# Designing a nanobody against a Chlamydiota acylphosphatase

The site on this Chlamydiota acylphosphatase poses a problem of mixed chemistry. Its largely helical surface places aromatic and aliphatic side chains beside glutamates and arginines, so a binder has to cover nonpolar groups without stranding charges away from water.

Target sequence: MHDEATYFLFRGRVQGVFFRATAKEIADRAGIKGFVRNLPGGEVELLAQGTQAQRAKLEKELLSAFCCTLVKKESRPLERSFDGFKIEF

Starting nanobody (VHH): EVQLVESGGGLVQPGGSLRLSCAASGGSLSNDPMGWFRQAPGKEREFVAAIVWIIDINAYADSVKGRFTISADNSKNTAYLQMNSLKPEDTAVYYCAKETPSGGLDWGQGTLVTVSS

Backbone model:
């Protein structure tokens, strides 16, 4: 199976610094590339490039650790190269 | 509302070590994510380290990874930040913080760490 990119949009208690820091730690451990970023409306977007299993684990851990909902999940073509996983602003 | 009190700050030489404590009262540390931030003079407050209990993950800022360790002693309702190999750029006021059920943060008053020869 080839790595794919998935776009996630989270709503809820997600714009605390701990959510993004946690997402980055999970991604770094798993070798997931991409980014996580707060949006002006209070949601957090996350792009994850990795295997389906890696992306699923990231999703499950964030949903279990934080009081939030996943409001969008969609496959995305790779629009740029990622060197690891970054918290972006 | 949980009250947080930091201690353990002080003056230390480059390469030295300090251990900061964050004692909680009015609630338990072990239910919600908590961590440490710091603010150097003239800079914005920045994330340092966190414990996320439910998924058993400790997270660190890249600038401190490998040198700082976050831990907790639930019997004392206290979190710790062990800081090794300290550098002058680690000089800052260090704050502990805990997420509230509403998603905001409860903050401590801060403890000053100065790394200088």
């Amino acid at each position: 199976m080839h790595d794919e990119a998935t776009y996630f949009l989270f709503r809820g208690r997600v714009q605390g610094v701990f959510f993004r820091a946690t997402a980055k730690e999970i991604a770094d451990r798993a070798g997931i590339k991409g980014f996580v970023r707060n949006l002006p409306g209070g949601e957090v977007e996350l792009l994850a490039q990795g295997t389906q299993a890696q992306r699923a684990k990231l999703e499950k851990e964030l949903l279990s650790a934080f009081c939030c909902t996943l409001v969008k999940k969609e496959s995305r073509p790779l629009e740029r190269s990622f060197d690891g996983f970054k918290i972006e602003f | 509302e949980v009250q947080l009190v930091e201690s353990g700050g002080g003056l230390v030489q480059p390469g030295g070590s300090l251990r900061l404590s964050c004692a909680a009262s009015g609630g338990s540390l072990s239910n919600d994510p908590m961590g440490w931030f710091r603010q150097a003079p003239g800079k914005e407050r920045e994330f340092v380290a966190a414990i996320v209990w439910i998924i058993d993950i400790n997270a660190y800022a890249d600038s401190v990874k490998g040198r700082f360790t976050i831990s907790a002693d639930n019997s004392k309702n206290t979190a710790y930040l062990q800081m090794n190999s300290l550098k002058p750029e680690d000089t800052a006021v260090y704050y502990c913080a805990k997420e509230t059920p509403s998603g905001g943060l409860d903050w401590g008053q801060g403890t000053l760490v100065t790394v200088s020869s």

All structures and outcomes here are computed, and none has been checked by experiment. Residues are numbered sequentially along each chain, not by an antibody scheme. Every substitution is in the binder, and each mutant is compared with the baseline, the best design up to that point.

## 1. Position 54

Phenylalanine goes in place of Ile54, a CDR2 residue that rests against the target's Ala65. The substitution is predicted to be damaging and is dropped. The mutant cannot be placed reliably on the target, so a poor fit for the larger ring is only a guess.

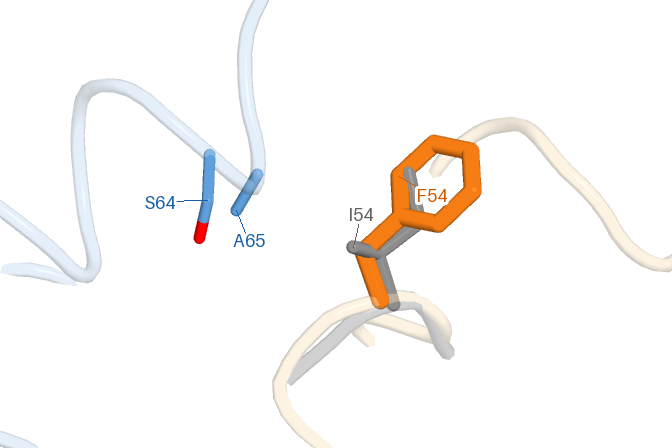
Phenylalanine (orange) in place of Ile54 (gray), with the target's Ser64 and Ala65 (blue). Dashes in these pictures mark polar contacts in a single prediction; the text counts only contacts that most of the models share.

## 2. Positions 57 and 59

This mutant has glutamine in place of Ile57 and serine in place of Ala59, both in CDR2. The isoleucine lies against the target's Glu25 and Ile26, the alanine against its Ala21 and Glu25. The result is a much poorer predicted binder, and the baseline stands. No dependable binding arrangement emerges. Polar groups may suit this helix face badly, though neither substitution is tested alone.

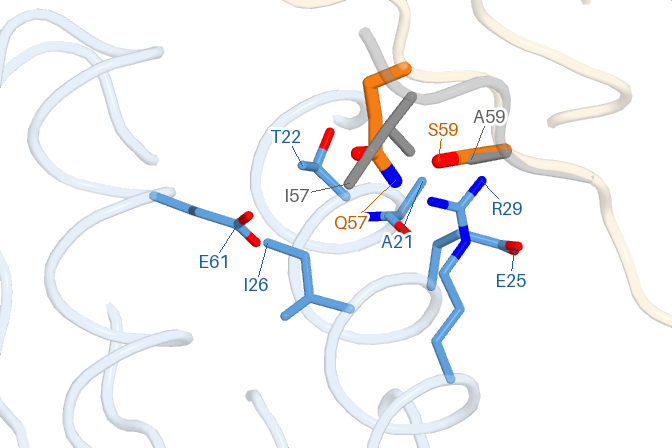
Glutamine in place of Ile57 and serine in place of Ala59, overlaid on the baseline's pose near target Ala21, Glu25 and Ile26.

## 3. Position 99

In CDR3, leucine goes in place of Glu99, which contacts the target's Phe18. The substitution is predicted to be advantageous and joins the baseline. Leu99 meets the target's Arg13 and Phe66, while binder Lys65 loses its salt bridge to target Glu25. A hydrocarbon side chain is probably easier to bury among aromatic rings than a carboxylate, which must shed tightly held water.

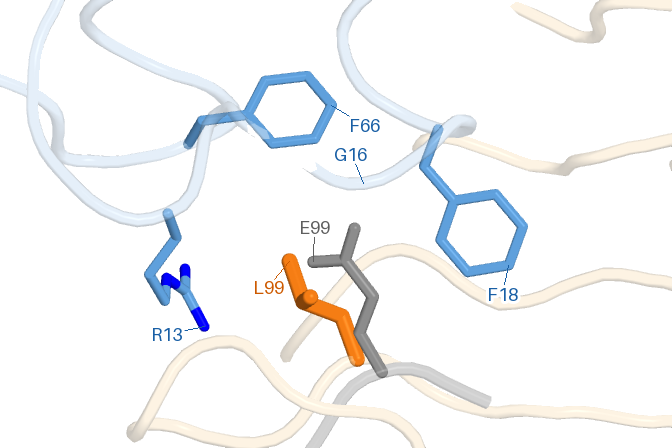
Leucine in place of Glu99, with target Arg13, Phe18 and Phe66.

## 4. Positions 54 and 57

Leucine in place of Ile54 accompanies tyrosine in place of Ile57. The first isoleucine touches the target's Ala65, the second its Glu25 and Ile26. Together the substitutions are predicted to be severely damaging, and neither is kept. Those contacts persist, Tyr57 also reaches target Arg29 and Glu61, and binder Val52 gains target Ala65. The contacts therefore do not explain the loss.

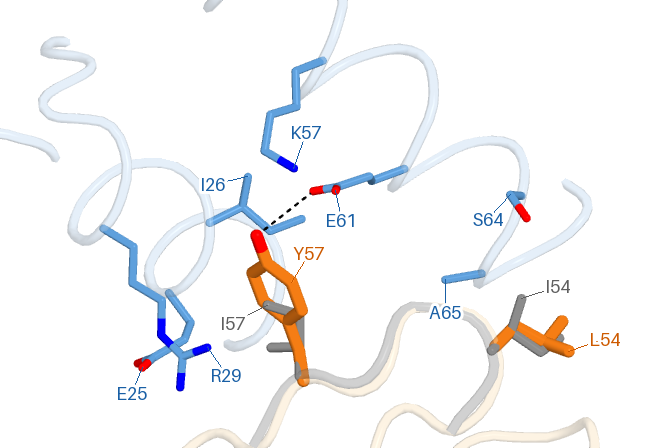
Leucine in place of Ile54 and tyrosine in place of Ile57, with target Glu25, Ile26, Arg29, Glu61 and Ala65.

## 5. Position 55

Arginine is tried in place of Ile55, which sits in CDR2 against the target's Glu61 and Ala65. This mutant is a far poorer predicted binder and is set aside. Arg55 keeps the alanine contact but forms no salt bridge with the glutamate, and binder Val52 picks up target Ala65. The likely cost is trading close nonpolar contact for an unpaired charge.

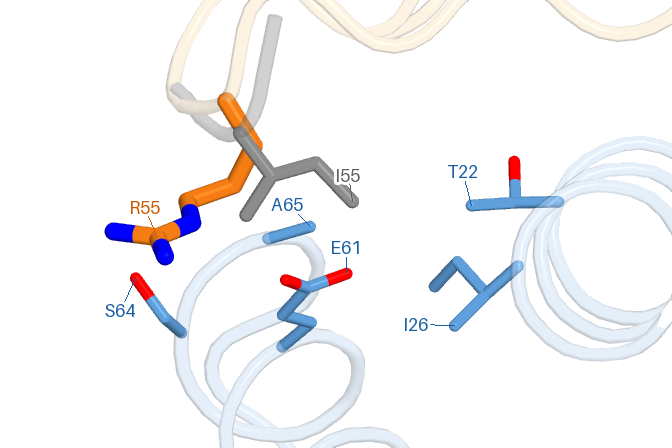
Arginine in place of Ile55, with target Ile26, Glu61 and Ala65.

## 6. Position 101

Leucine goes in place of Pro101, a CDR3 residue that only grazes the target's Arg13. The substitution is predicted to be tolerated, with no real gain, so proline stays. Leu101 is just as peripheral, which may explain the indifference. Elsewhere, binder Lys65 loses its salt bridge to target Asp28.

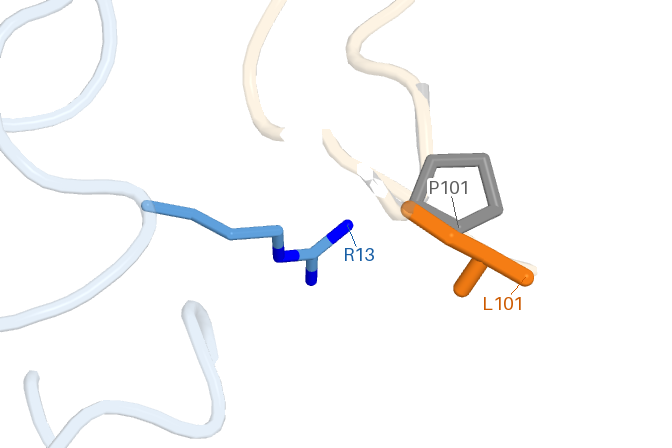
Leucine in place of Pro101, with target Arg13.

## 7. Position 35

CDR1 receives serine in place of Gly35, which has only glancing contact with the target's Phe18. Predicted binding is much poorer, and glycine is retained. Ser35 now presses against that ring, but binder Pro33, Phe47 and Val52 lose target Phe66, Phe18 and Thr22, respectively. Even a small side chain seems to crowd the ring and disturb the surrounding fit.

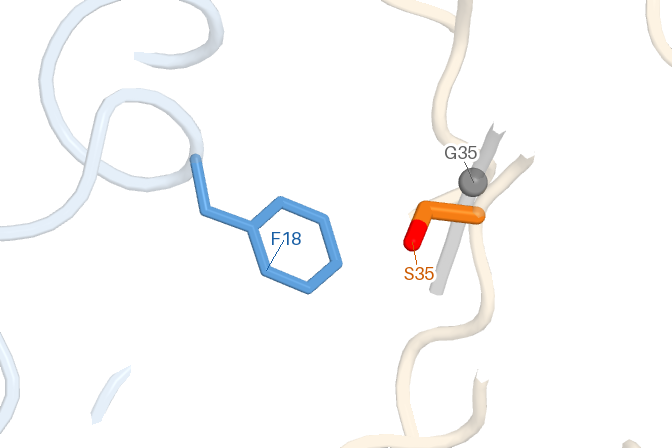
Serine in place of Gly35, with target Phe18.

## 8. Position 57

Arginine is introduced in place of Ile57, the CDR2 neighbour of the target's Glu25 and Ile26. The mutant is about as good a predicted binder as the baseline, which remains unchanged. Arg57 still touches target Ile26 and forms a salt bridge with target Glu61, but it also approaches the target's Lys57. Repulsion from that lysine may offset the new attraction.

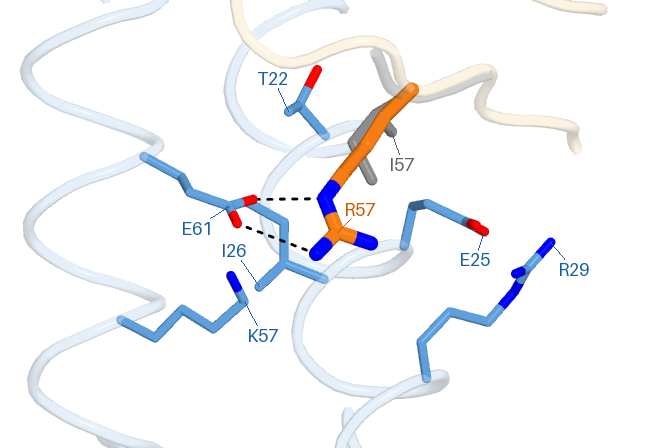
Arginine in place of binder Ile57, with target Ile26, Lys57 and Glu61.

## 9. Position 50

This mutant carries glycine in place of Ala50, whose methyl group extends from CDR2 to the target's Phe18. It is a poorer predicted binder and goes no further. Gly50 hardly reaches the ring, although binder Lys65 regains its salt bridge to target Glu25. Removing the methyl group probably leaves a gap in the nonpolar contact.

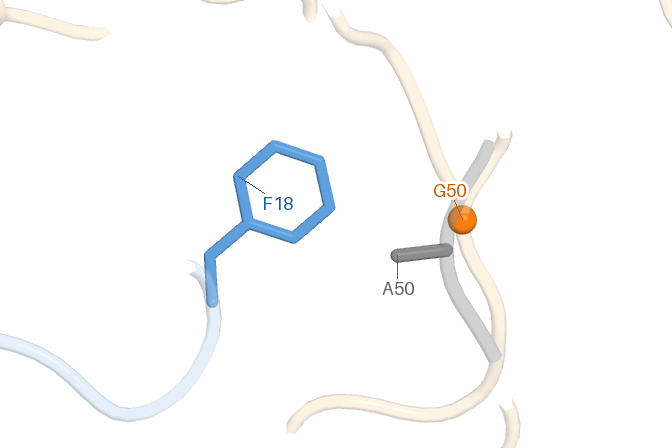
Glycine in place of Ala50, with target Phe18.

## 10. Positions 33 and 103

Glutamate in place of Pro33 in CDR1 is paired with valine in place of Gly103 in CDR3. The proline lies against the target's Phe18 and Phe66, and the glycine brushes its Arg13. The pair is predicted to be highly damaging and is discarded. The modelled complex is too uncertain to interpret. A charge beside the aromatic rings is a plausible cause, but the valine could also contribute.

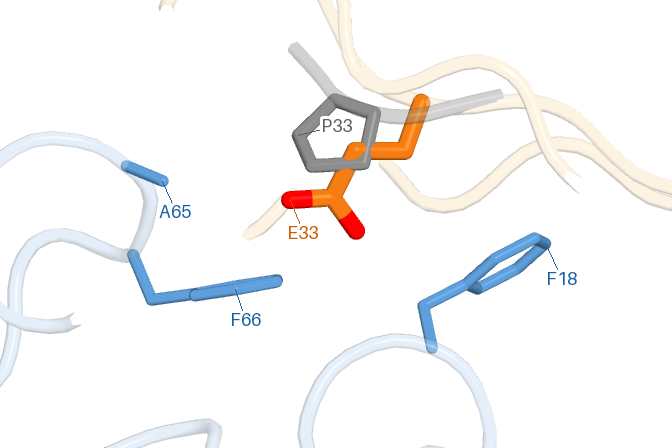
Glutamate in place of Pro33, with target Phe18, Ala65 and Phe66.

## 11. Position 105

Alanine goes in place of Leu105, a CDR3 contact for the target's Phe18. The shortening is predicted to be tolerated without being an improvement, so leucine remains. Ala105 has no consistent target contact, and binder Phe47 loses target Phe18. Meanwhile, binder Asp62 and Lys65 gain salt bridges to target Lys24 and Glu25, with Asp62 also nearing the like-charged target Asp28. These shifts may balance, or the leucine may contribute little.

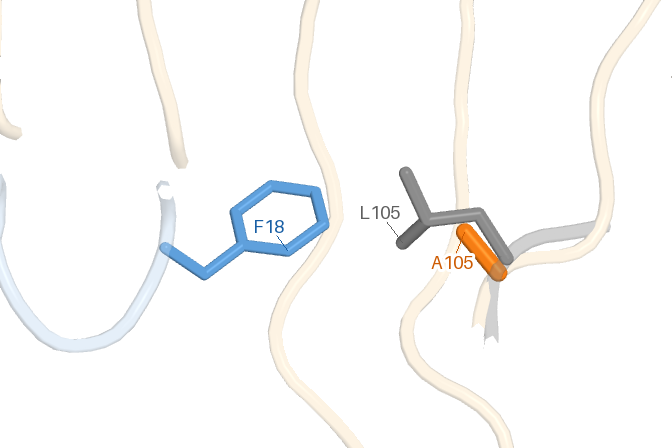
Alanine in place of Leu105, with target Phe18.

## 12. Positions 50 and 58

CDR2 takes valine in place of Ala50 and serine in place of Asn58. The alanine touches the target's Phe18, while the asparagine skims its Glu25 and Arg29. This mutant is a far better predicted binder and becomes the baseline. Both positions keep their partners, though binder Pro33 loses target Phe18 and binder Lys65 loses its salt bridge to target Asp28. Valine may fill the space beside the ring more completely, but its effect cannot be separated from the serine's.

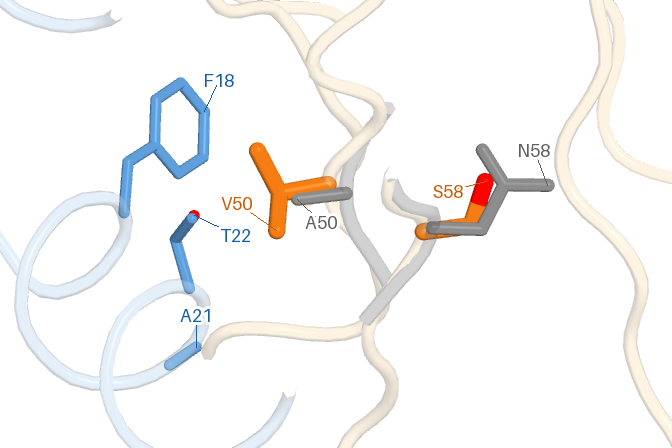
Valine in place of Ala50 and serine in place of Asn58, with target Phe18, Ala21 and Thr22.

## 13. Positions 52 and 58

Leucine in place of Val52 comes with alanine in place of Ser58, again in CDR2. The valine meets the target's Thr22, and the serine lies at the fringe of its Glu25 and Arg29. The combination is predicted to be very damaging and is not adopted. Leu52 adds target Phe66 to its contacts, while Ala58 retains only a faint touch on target Glu25. Crowding by leucine or loss of the hydroxyl could be responsible, and the contacts do not settle which.

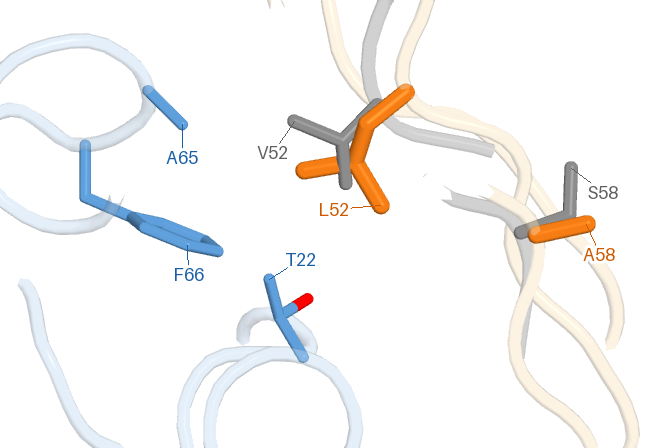
Leucine in place of Val52 and alanine in place of Ser58, with target Thr22, Ala65 and Phe66.

## 14. Position 33

Aspartate is put in place of Pro33, which in this baseline leans on the target's Phe66. A much poorer predicted binder results, so proline stays. Asp33 contacts target Phe18 instead. Binder Asp32 loses its salt bridge to target Arg13, and binder Asp56 and Ile57 let go of target Arg29, although binder Pro101 gains a backbone hydrogen bond to target Arg13. As with the glutamate tried here, an acid probably sits badly against the aromatic patch.

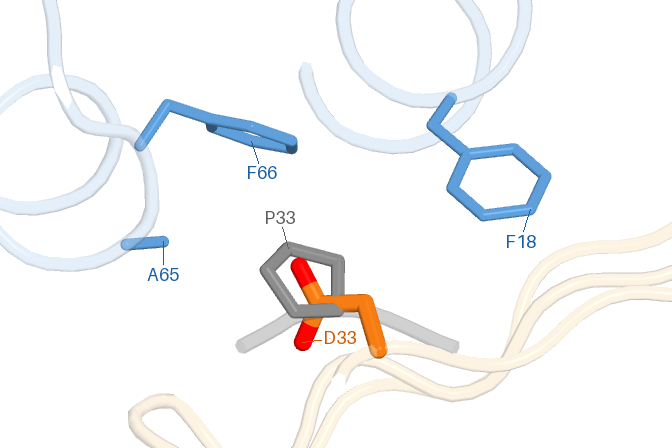
Aspartate in place of Pro33, with target Phe18, Ala65 and Phe66.

## 15. Positions 50 and 105

This mutant combines tyrosine in place of Val50 with alanine in place of Leu105, altering residues that both touch the target's Phe18. It is a far poorer predicted binder, and the baseline holds. No trustworthy placement is found. Because the alanine is tolerated on an earlier baseline, an oversized tyrosine is the likelier cause, though it is not tested alone.

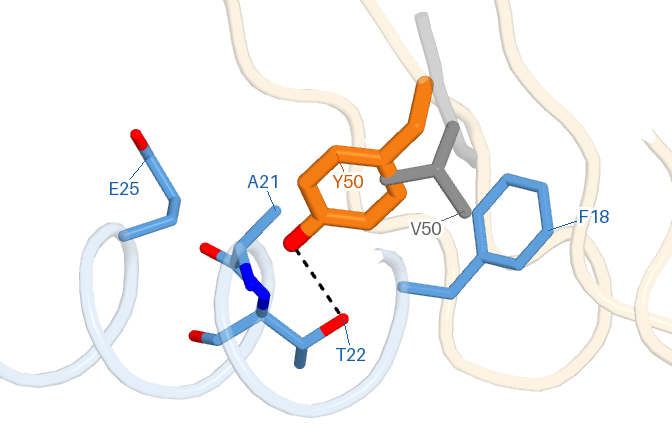
Tyrosine in place of Val50, with target Phe18, Ala21, Thr22 and Glu25.

## 16. Position 101

Serine goes in place of Pro101, still at the edge of the target's Arg13. The substitution is predicted to be damaging and is left out. Ser101 lightly touches target Cys67, and binder Asp32 loses its salt bridge to target Arg13. Target Val17 exchanges binder Phe37 and Phe47 for Leu99 and Leu105. Since leucine is tolerated here on an earlier baseline, proline itself seems inessential, and the small polar serine may let CDR3 settle differently.

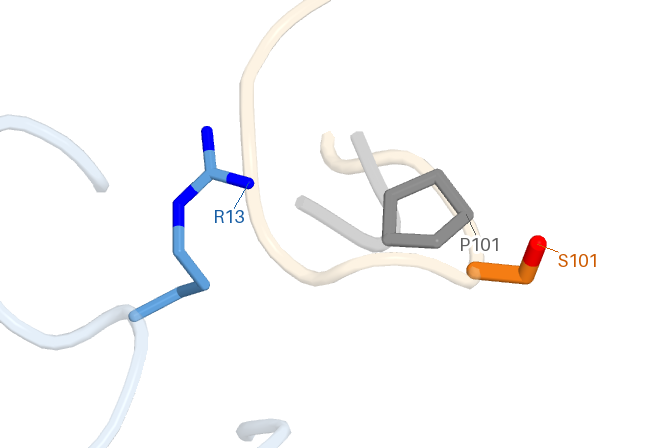
Serine in place of Pro101, with target Arg13.

## The resulting design

The best design is mutant 12, with valine in place of Ala50, serine in place of Asn58 and the inherited leucine in place of Glu99. It is a far better predicted binder than the starting nanobody, and its interface is modelled with confidence.

Final sequence: EVQLVESGGGLVQPGGSLRLSCAASGGSLSNDPMGWFRQAPGKEREFVAVIVWIIDISAYADSVKGRFTISADNSKNTAYLQMNSLKPEDTAVYYCAKLTPSGGLDWGQGTLVTVSS

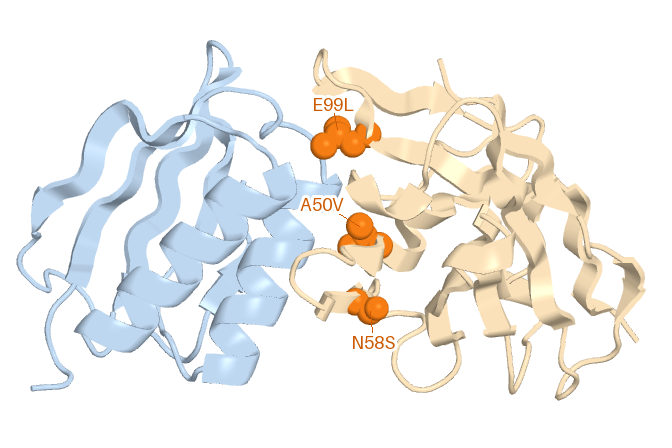
The final complex, with the target pale blue, the binder pale orange and the side chains that differ from the start as orange spheres.

## What this target wants from a binder

The predictions favor a closely fitted nonpolar surface around the target's Phe18 and Phe66. Binder Phe37 and Phe47 in the framework join Val50 and Leu105 around the first ring, although Leu105 can be shortened. Binder Pro33 and Leu99 cover the second. Leucine is preferred to glutamate at position 99, and glycine to serine at 35. Position 50 appears to suit a modest aliphatic side chain, with valine faring best in the company of Ser58.

Along the target's helices, the predictions favor keeping the binder's aliphatic Val52, Ile54, Ile55, Ile57 and Ala59, although arginine is tolerated at 57, where it finds an acidic partner. Polar contacts complete the modelled interface, linking binder Asp32 and Thr100 to target Arg13 and binder Asp56 to target Arg29.

The predictions argue against acids at binder position 33, arginine at 55, serine at 101 and glycine at 50. Mutants carrying bulkier aromatic or leucine side chains in CDR2 also fare poorly, even when they reach more of the target.